Student: The target is a thermonuclease family protein.

Target sequence: MIDVLSALRRCLPWLTLSALLATPAAGGDALQGKVVEVIRGDIIIVEDVARTRHTVRLAGIDAPDLKQAFGKESRQGLADLLLGRRIAVERRKQDNYGRIVGRVAVAPAGCATCPPTRDAALAQLEAGLAWWFRDERREQPLEEQGYYEYAEFDARTRRLGLWQDAAPVPPWQWRKRENKPYITLLVIHRASA

Starting binder: SESEEDARILIPLIGEVLEDMKQNPGDPEKLAALTAELKIAIMLLMNNIEIMKQEAAEEAEQQ

Predicted structure:
Amino acid sequence: MIDVLSALRRCLPWLTLSALLATPAAGGDALQGKVVEVIRGDIIIVEDVARTRHTVRLAGIDAPDLKQAFGKESRQGLADLLLGRRIAVERRKQDNYGRIVGRVAVAPAGCATCPPTRDAALAQLEAGLAWWFRDERREQPLEEQGYYEYAEFDARTRRLGLWQDAAPVPPWQWRKRENKPYITLLVIHRASA
Amino acid sequence: SESEEDARILIPLIGEVLEDMKQNPGDPEKLAALTAELKIAIMLLMNNIEIMKQEAAEEAEQQ
Repeated sequence: MIDVLSALRRCLPWLTLSALLATPAAGGDALQGKVVEVIRGDIIIVEDVARTRHTVRLAGIDAPDLKQAFGKESRQGLADLLLGRRIAVERRKQDNYGRIVGRVAVAPAGCATCPPTRDAALAQLEAGLAWWFRDERREQPLEEQGYYEYAEFDARTRRLGLWQDAAPVPPWQWRKRENKPYITLLVIHRASA
Repeated sequence: SESEEDARILIPLIGEVLEDMKQNPGDPEKLAALTAELKIAIMLLMNNIEIMKQEAAEEAEQQ
């Protein structure tokens, strides 16, 4: 319990420093760093050589929320792949929450000196631990779209991970369902004011 | 769509909270409550916008 509050206090200077450094142009520059935390099956925290921490969302996928079925499994799968490892991020944009959205690559298993060619989002799709996020399709190279579409289809056909459920709920629809009661409560609250 | 209806609900509610904040400049306890309410309403709208984008992308793919 106390450790959470201590961690938040330690992160405050980081948030300020990140804000000073967080005016990246849309797309372009690669970010290189070490994965220091995995938040969700599609969100990581990367520490660069200047020890600045960046929140990165993996482009092209949407993983189950932690409260959703397979959410913890999806996070663990990404942690097994990336946690503690050096990775490269091809930046594509910054989202409405200030997170870097990019393609994350890591060296293939068993070859620490290899170039970072293993696409982490593709690995999540292949394992049935994320959905291909079609909202970002227009920002993906056509070849990458094909790889992601096939990986999702193959995982579904083989009933891997979340596809073991006959009718899995997409994370964006699950968020809509979770969102709706709060909208209703807000409406009721305002009506009674 | 259901997502569009939710946006039509949320946007006026945000306006109401902002107006109430304008009418209570000297009440710090009420302003704190209104600020919390505004943060919730904005978060819900941002989530709803992401859902609307995904629904629009799905619709375009079916065409």

All structures and effects on binding here are computed, not measured. What does the binder substitution Glu50→Ala do in the first trial?

Tutor: It is predicted to diminish binding. Glu50, on the binder's second helix, lies near the target's Asp135, so removing its negative charge might seem useful. Yet the variant has no reliable bound pose, and the contacts don't explain why.

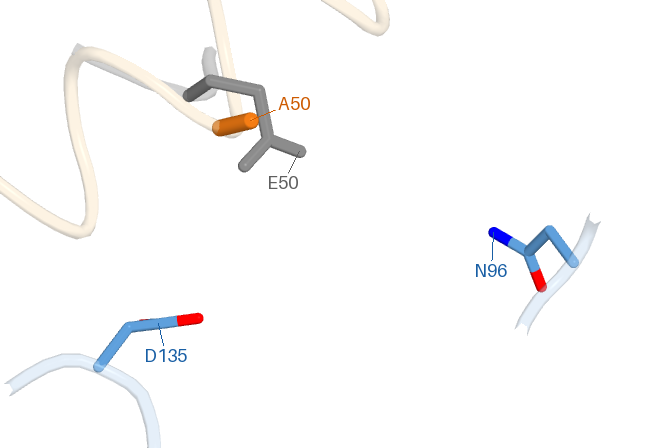
Glu50→Ala near target Asn96 and Asp135, with the old side chain gray, the new one orange and target residues blue. These views use one predicted model apiece and draw its polar contacts as dashes; some don't hold up in repeat predictions, and the text doesn't count them.

Student: What about Glu37→Arg/Ile51→Met?

Tutor: A large predicted loss. Binder Glu37 forms a salt bridge with target Arg190, hydrogen-bonds to His189 and touches Leu186, while binder Ile51 rests against target Lys176. The variant cannot be placed with confidence. Arginine probably repels Arg190, though either substitution could contribute.

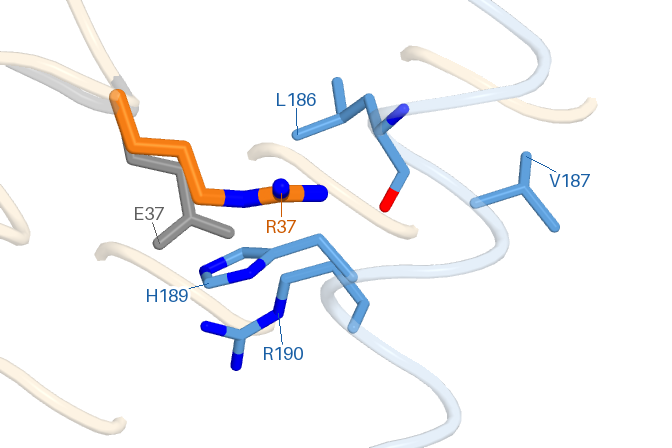
Glu37→Arg overlaid on the earlier pose, with target Leu186, Val187, His189 and Arg190.

Student: And Glu37→Lys alone?

Tutor: That is predicted to be very harmful, again leaving no dependable pose. Reversing this one charge is enough, presumably because attraction to the target's Arg190 becomes repulsion. The starting design remains the current lead.

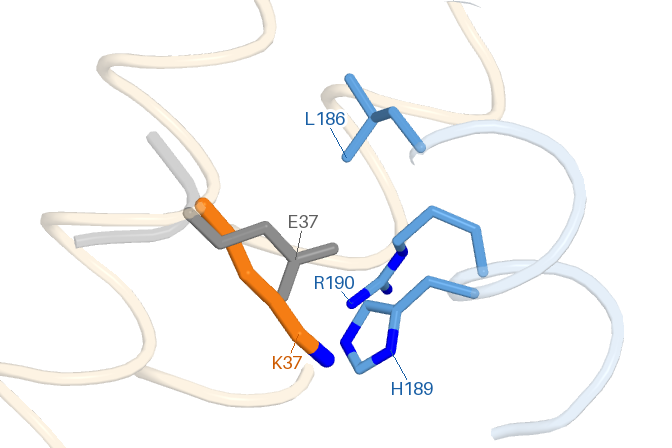
Glu37→Lys overlaid on the earlier pose, with target Leu186, His189 and Arg190.

Student: How does Glu61→Tyr fare?

Tutor: It is predicted to boost binding greatly. Near the end of the second helix, the glutamate pairs with target Arg134 but sits close to the negative Glu149. Tyrosine lies against the target's Trp132, Arg134 and Arg137 and hydrogen-bonds to Glu149. Broader packing and relief of repulsion seem to outweigh losing both the salt bridge and binder Leu44's backbone hydrogen bond to target Asn179. This becomes the current lead.

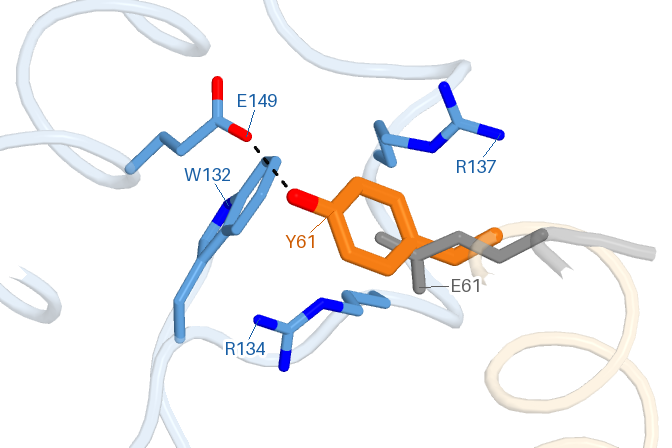
Glu61→Tyr with target Trp132, Arg134, Arg137 and Glu149.

Student: What happens with Gln54→Val?

Tutor: A predicted gain, so it joins Tyr61 in the current lead. Valine keeps glutamine's contacts with target Phe133 and Trp172 and adds Asp135; a compact nonpolar group plausibly suits those rings. Elsewhere, binder Leu44 regains its backbone hydrogen bond, while binder Met46 and Lys53 lose touch with target Tyr97 and Asp135, respectively.

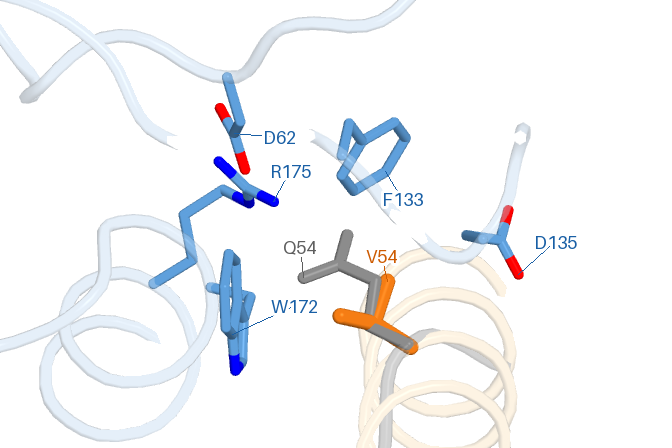
Gln54→Val with target Phe133, Asp135, Trp172 and Arg175.

Student: And Leu13→Glu, on the first helix?

Tutor: It is predicted to be deleterious. Leucine touches the target's Leu186, Val187 and Arg190, whereas glutamate loses Leu186. Binder Glu16 also loses its salt bridge to Arg190, and binder Glu37 some packing. A charge probably fits poorly against this partly nonpolar patch.

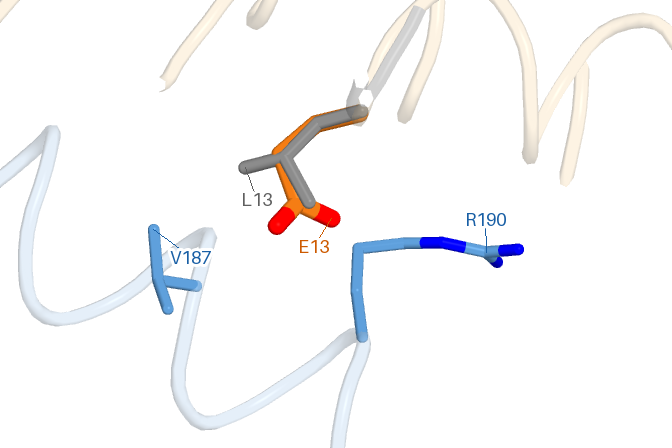
Leu13→Glu with target Val187 and Arg190, the old binder overlaid on the new pose.

Student: What does Glu55→Lys do?

Tutor: It is predicted to diminish binding sharply. Glu55 makes a salt bridge from the second helix to target Lys176, and with lysine no convincing pose emerges. Two positive side chains facing each other are the likely cause.

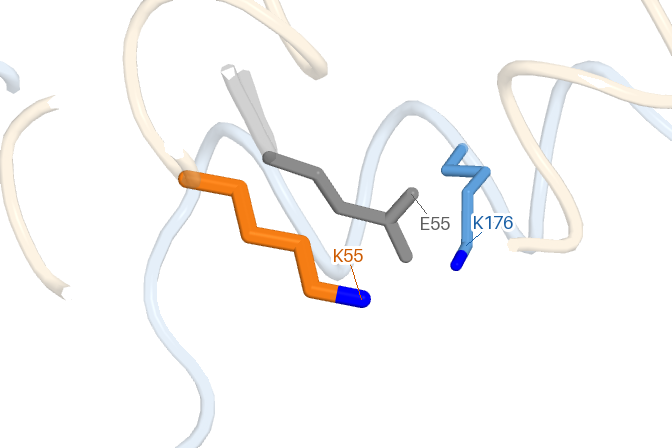
Glu55→Lys with target Lys176.

Student: How about Glu2→Tyr/Leu44→Asn?

Tutor: This trial brings a large predicted loss, with no trustworthy pose. In the current lead, Glu2 pairs with target Lys180, and Leu44 nestles against target Tyr182 and Ile183. Removing a salt bridge and putting a polar amide on a nonpolar surface could both hurt.

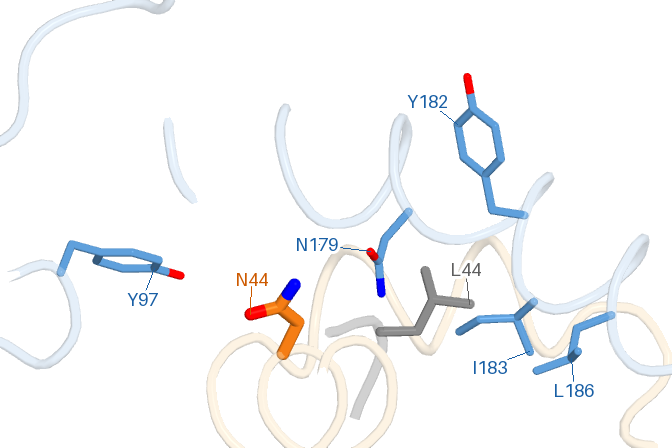
Leu44→Asn overlaid on the earlier pose, with target Asn179, Tyr182, Ile183 and Leu186.

Student: And Met46→Ser/Ala57→Tyr?

Tutor: The pair is predicted to be very harmful. Methionine only grazes target Asn96, and serine only grazes target Tyr97. Tyrosine, like alanine, touches target Asp135. Further along the helix, binder Glu37 loses packing against target Leu186 and Arg190, but the local contacts don't explain so large an effect.

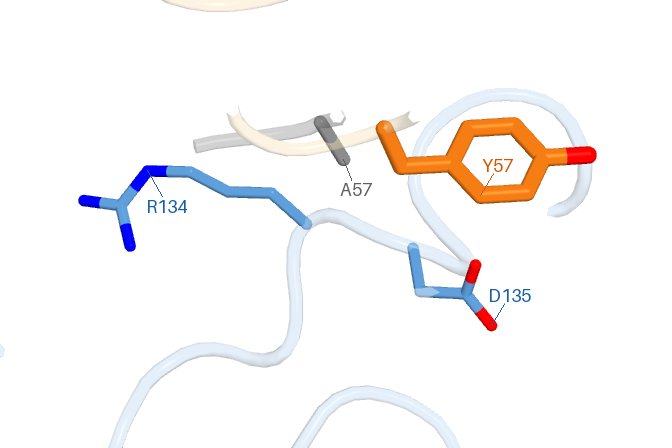
Ala57→Tyr with target Arg134 and Asp135.

Student: What of Asn47→Gly/Ala57→Lys?

Tutor: A steep predicted loss. Lysine gains a salt bridge with target Asp135 and a hydrogen bond to its backbone. However, target Asn179 loses its hydrogen bonds to binder Asn47 and Leu44, though Leu44 now leans on it. Glycine also tends to destabilize helices, so these costs may swamp any benefit from lysine.

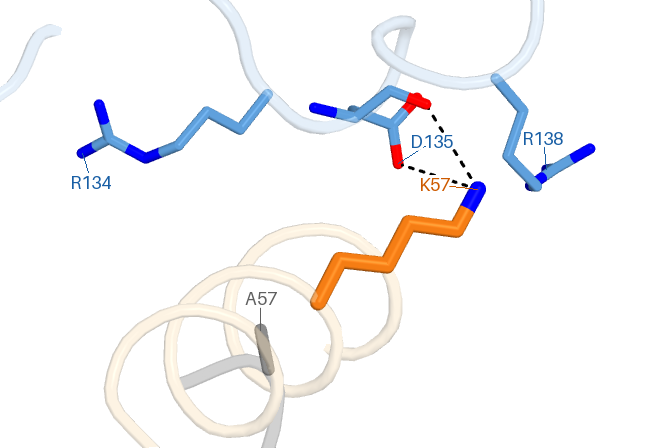
Ala57→Lys with target Arg134, Asp135 and Arg138.

Student: How does Asn47→Leu/Glu55→Tyr turn out?

Tutor: It is predicted to be strongly deleterious, and the binder's placement becomes uncertain. Leucine cannot reproduce asparagine's hydrogen bond to target Asn179, nor tyrosine the salt bridge to target Lys176. Their effects cannot be separated here.

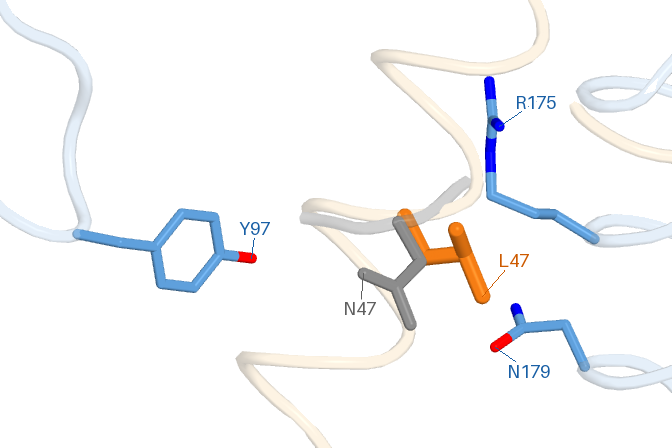
Asn47→Leu overlaid on the earlier pose, with target Tyr97, Arg175 and Asn179.

Student: And Ile40→Leu/Leu44→Val?

Tutor: Together they are predicted to be beneficial, and both enter the current lead. Ile40 has no consistent target contact, but now Leu40, Ala41 and Val44 on the second helix all meet target Leu186. Valine retains the contacts with target Asn179, Tyr182 and Ile183. Binder Glu2 gains a salt bridge to target Lys176, while binder Glu16 loses its bridge and Glu37 some packing. Better coverage of Leu186 may explain the gain, though neither substitution can be credited alone.

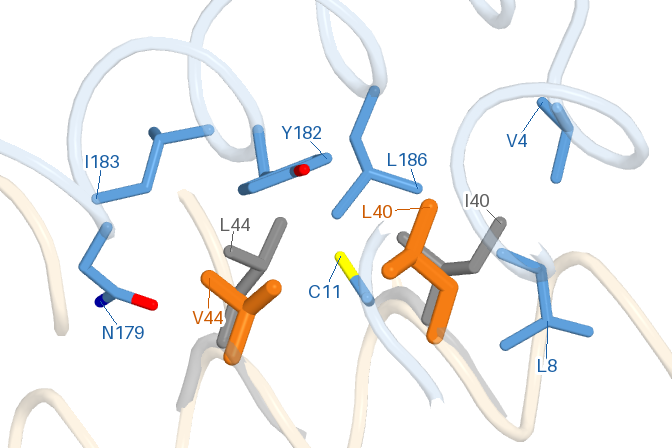
Ile40→Leu/Leu44→Val with target Asn179, Tyr182, Ile183 and Leu186, the old binder overlaid on the new pose.

Student: What follows from Glu37→Ala/Leu40→Asp?

Tutor: A large predicted loss, with no reliable pose. Alanine cannot form the salt bridge to target Arg190, and aspartate puts a charge where leucine covers target Leu186. Both are plausible costs.

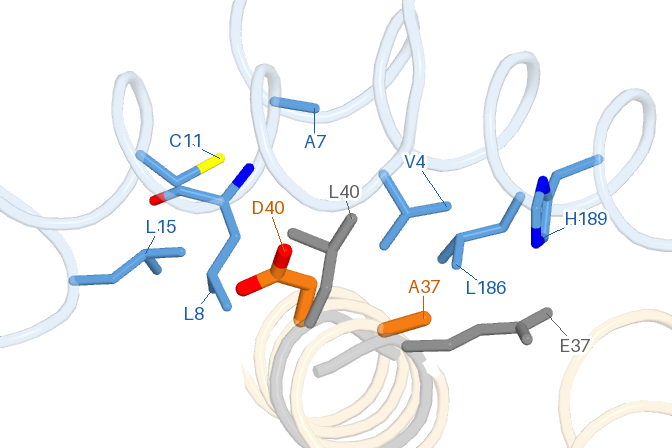
Glu37→Ala/Leu40→Asp overlaid on the earlier pose, with target residues including Leu186 and His189.

Student: What about Leu13→Phe?

Tutor: It is predicted to diminish binding greatly. Leucine's fit against target Leu186, Val187 and Arg190 gives way to an uncertain pose. Since glutamate also fares poorly here, shape probably matters as well as nonpolar character.

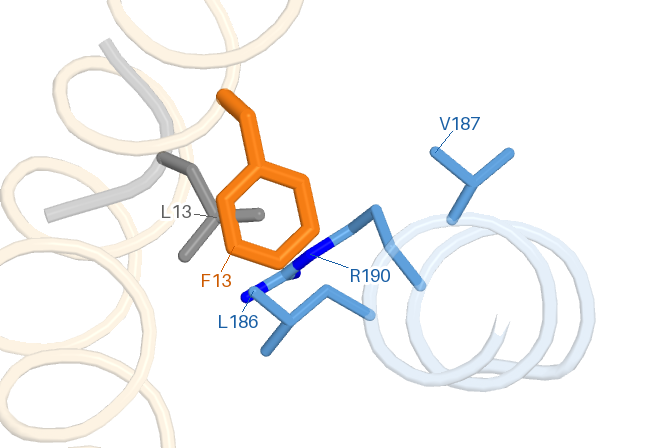
Leu13→Phe with target Leu186, Val187 and Arg190.

Student: And Glu58→Lys?

Tutor: That is predicted to be highly deleterious. Glu58, late in the second helix, touches target Trp172 and forms a salt bridge with Arg134. The lysine variant has no convincing placement, perhaps because it repels that arginine.

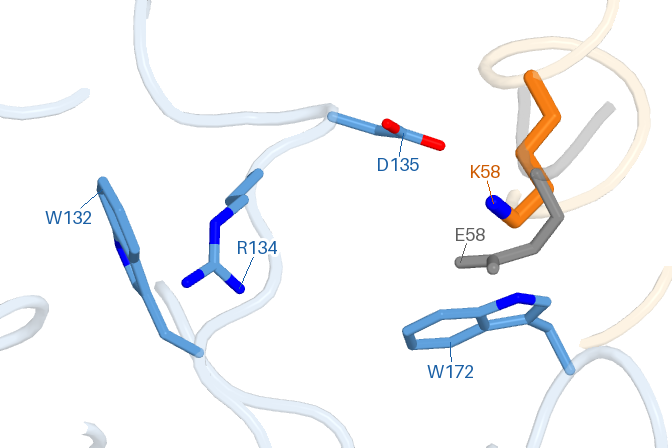
Glu58→Lys with target Trp132, Arg134, Asp135 and Trp172.

Student: How does Glu50→Ser/Tyr61→Phe do?

Tutor: It gives a large predicted loss. Phenylalanine keeps the packing against target Trp132, Arg134 and Arg137 but lacks the hydroxyl for bonding to Glu149. Neither glutamate nor serine at binder position 50 contacts the target steadily, yet Glu50→Ala is unfavorable too, so the missing hydroxyl may be only part of the reason.

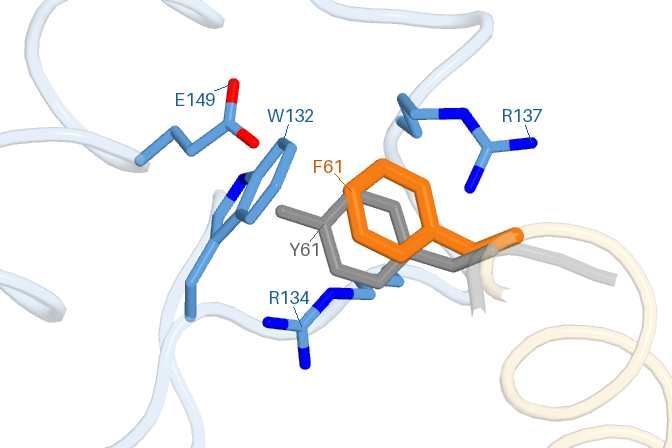
Tyr61→Phe with target Trp132, Arg134, Arg137 and Glu149.

Student: Which design is best overall?

Tutor: The one carrying Ile40→Leu/Leu44→Val/Gln54→Val/Glu61→Tyr, a large predicted gain over the start, with a confidently modelled interface.

Its sequence: SESEEDARILIPLIGEVLEDMKQNPGDPEKLAALTAELKLAIMVLMNNIEIMKVEAAEEAYQQ

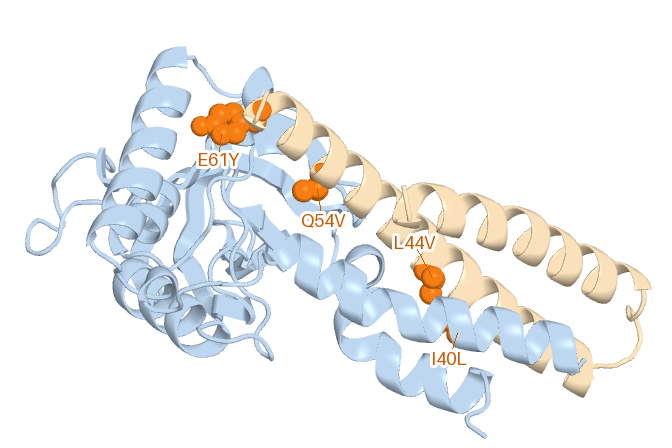
The final complex, with the target pale blue, the binder pale orange and side chains that differ from the start as orange spheres.

Student: So what does this target want from a binder?

Tutor: The predictions favor aliphatic side chains around the target's Leu186, supplied by binder Leu13, Leu40 and Val44, and a compact Val54 against target Phe133 and Trp172. At binder position 61 they favor tyrosine, which offers both a ring for packing and a hydrogen bond to target Glu149.

They also favor keeping binder Glu37, Glu55 and Glu58 opposite target Arg190, Lys176 and Arg134, respectively. Binder Asn47 probably matters for its bond to target Asn179, although it changes only in paired substitutions, and binder Glu50 seems worth keeping for reasons the contacts don't reveal. The predictions argue against positive charges at binder positions 37, 55 and 58, an acid or a bulky ring at 13 and, less certainly, polar side chains at 40 and 44.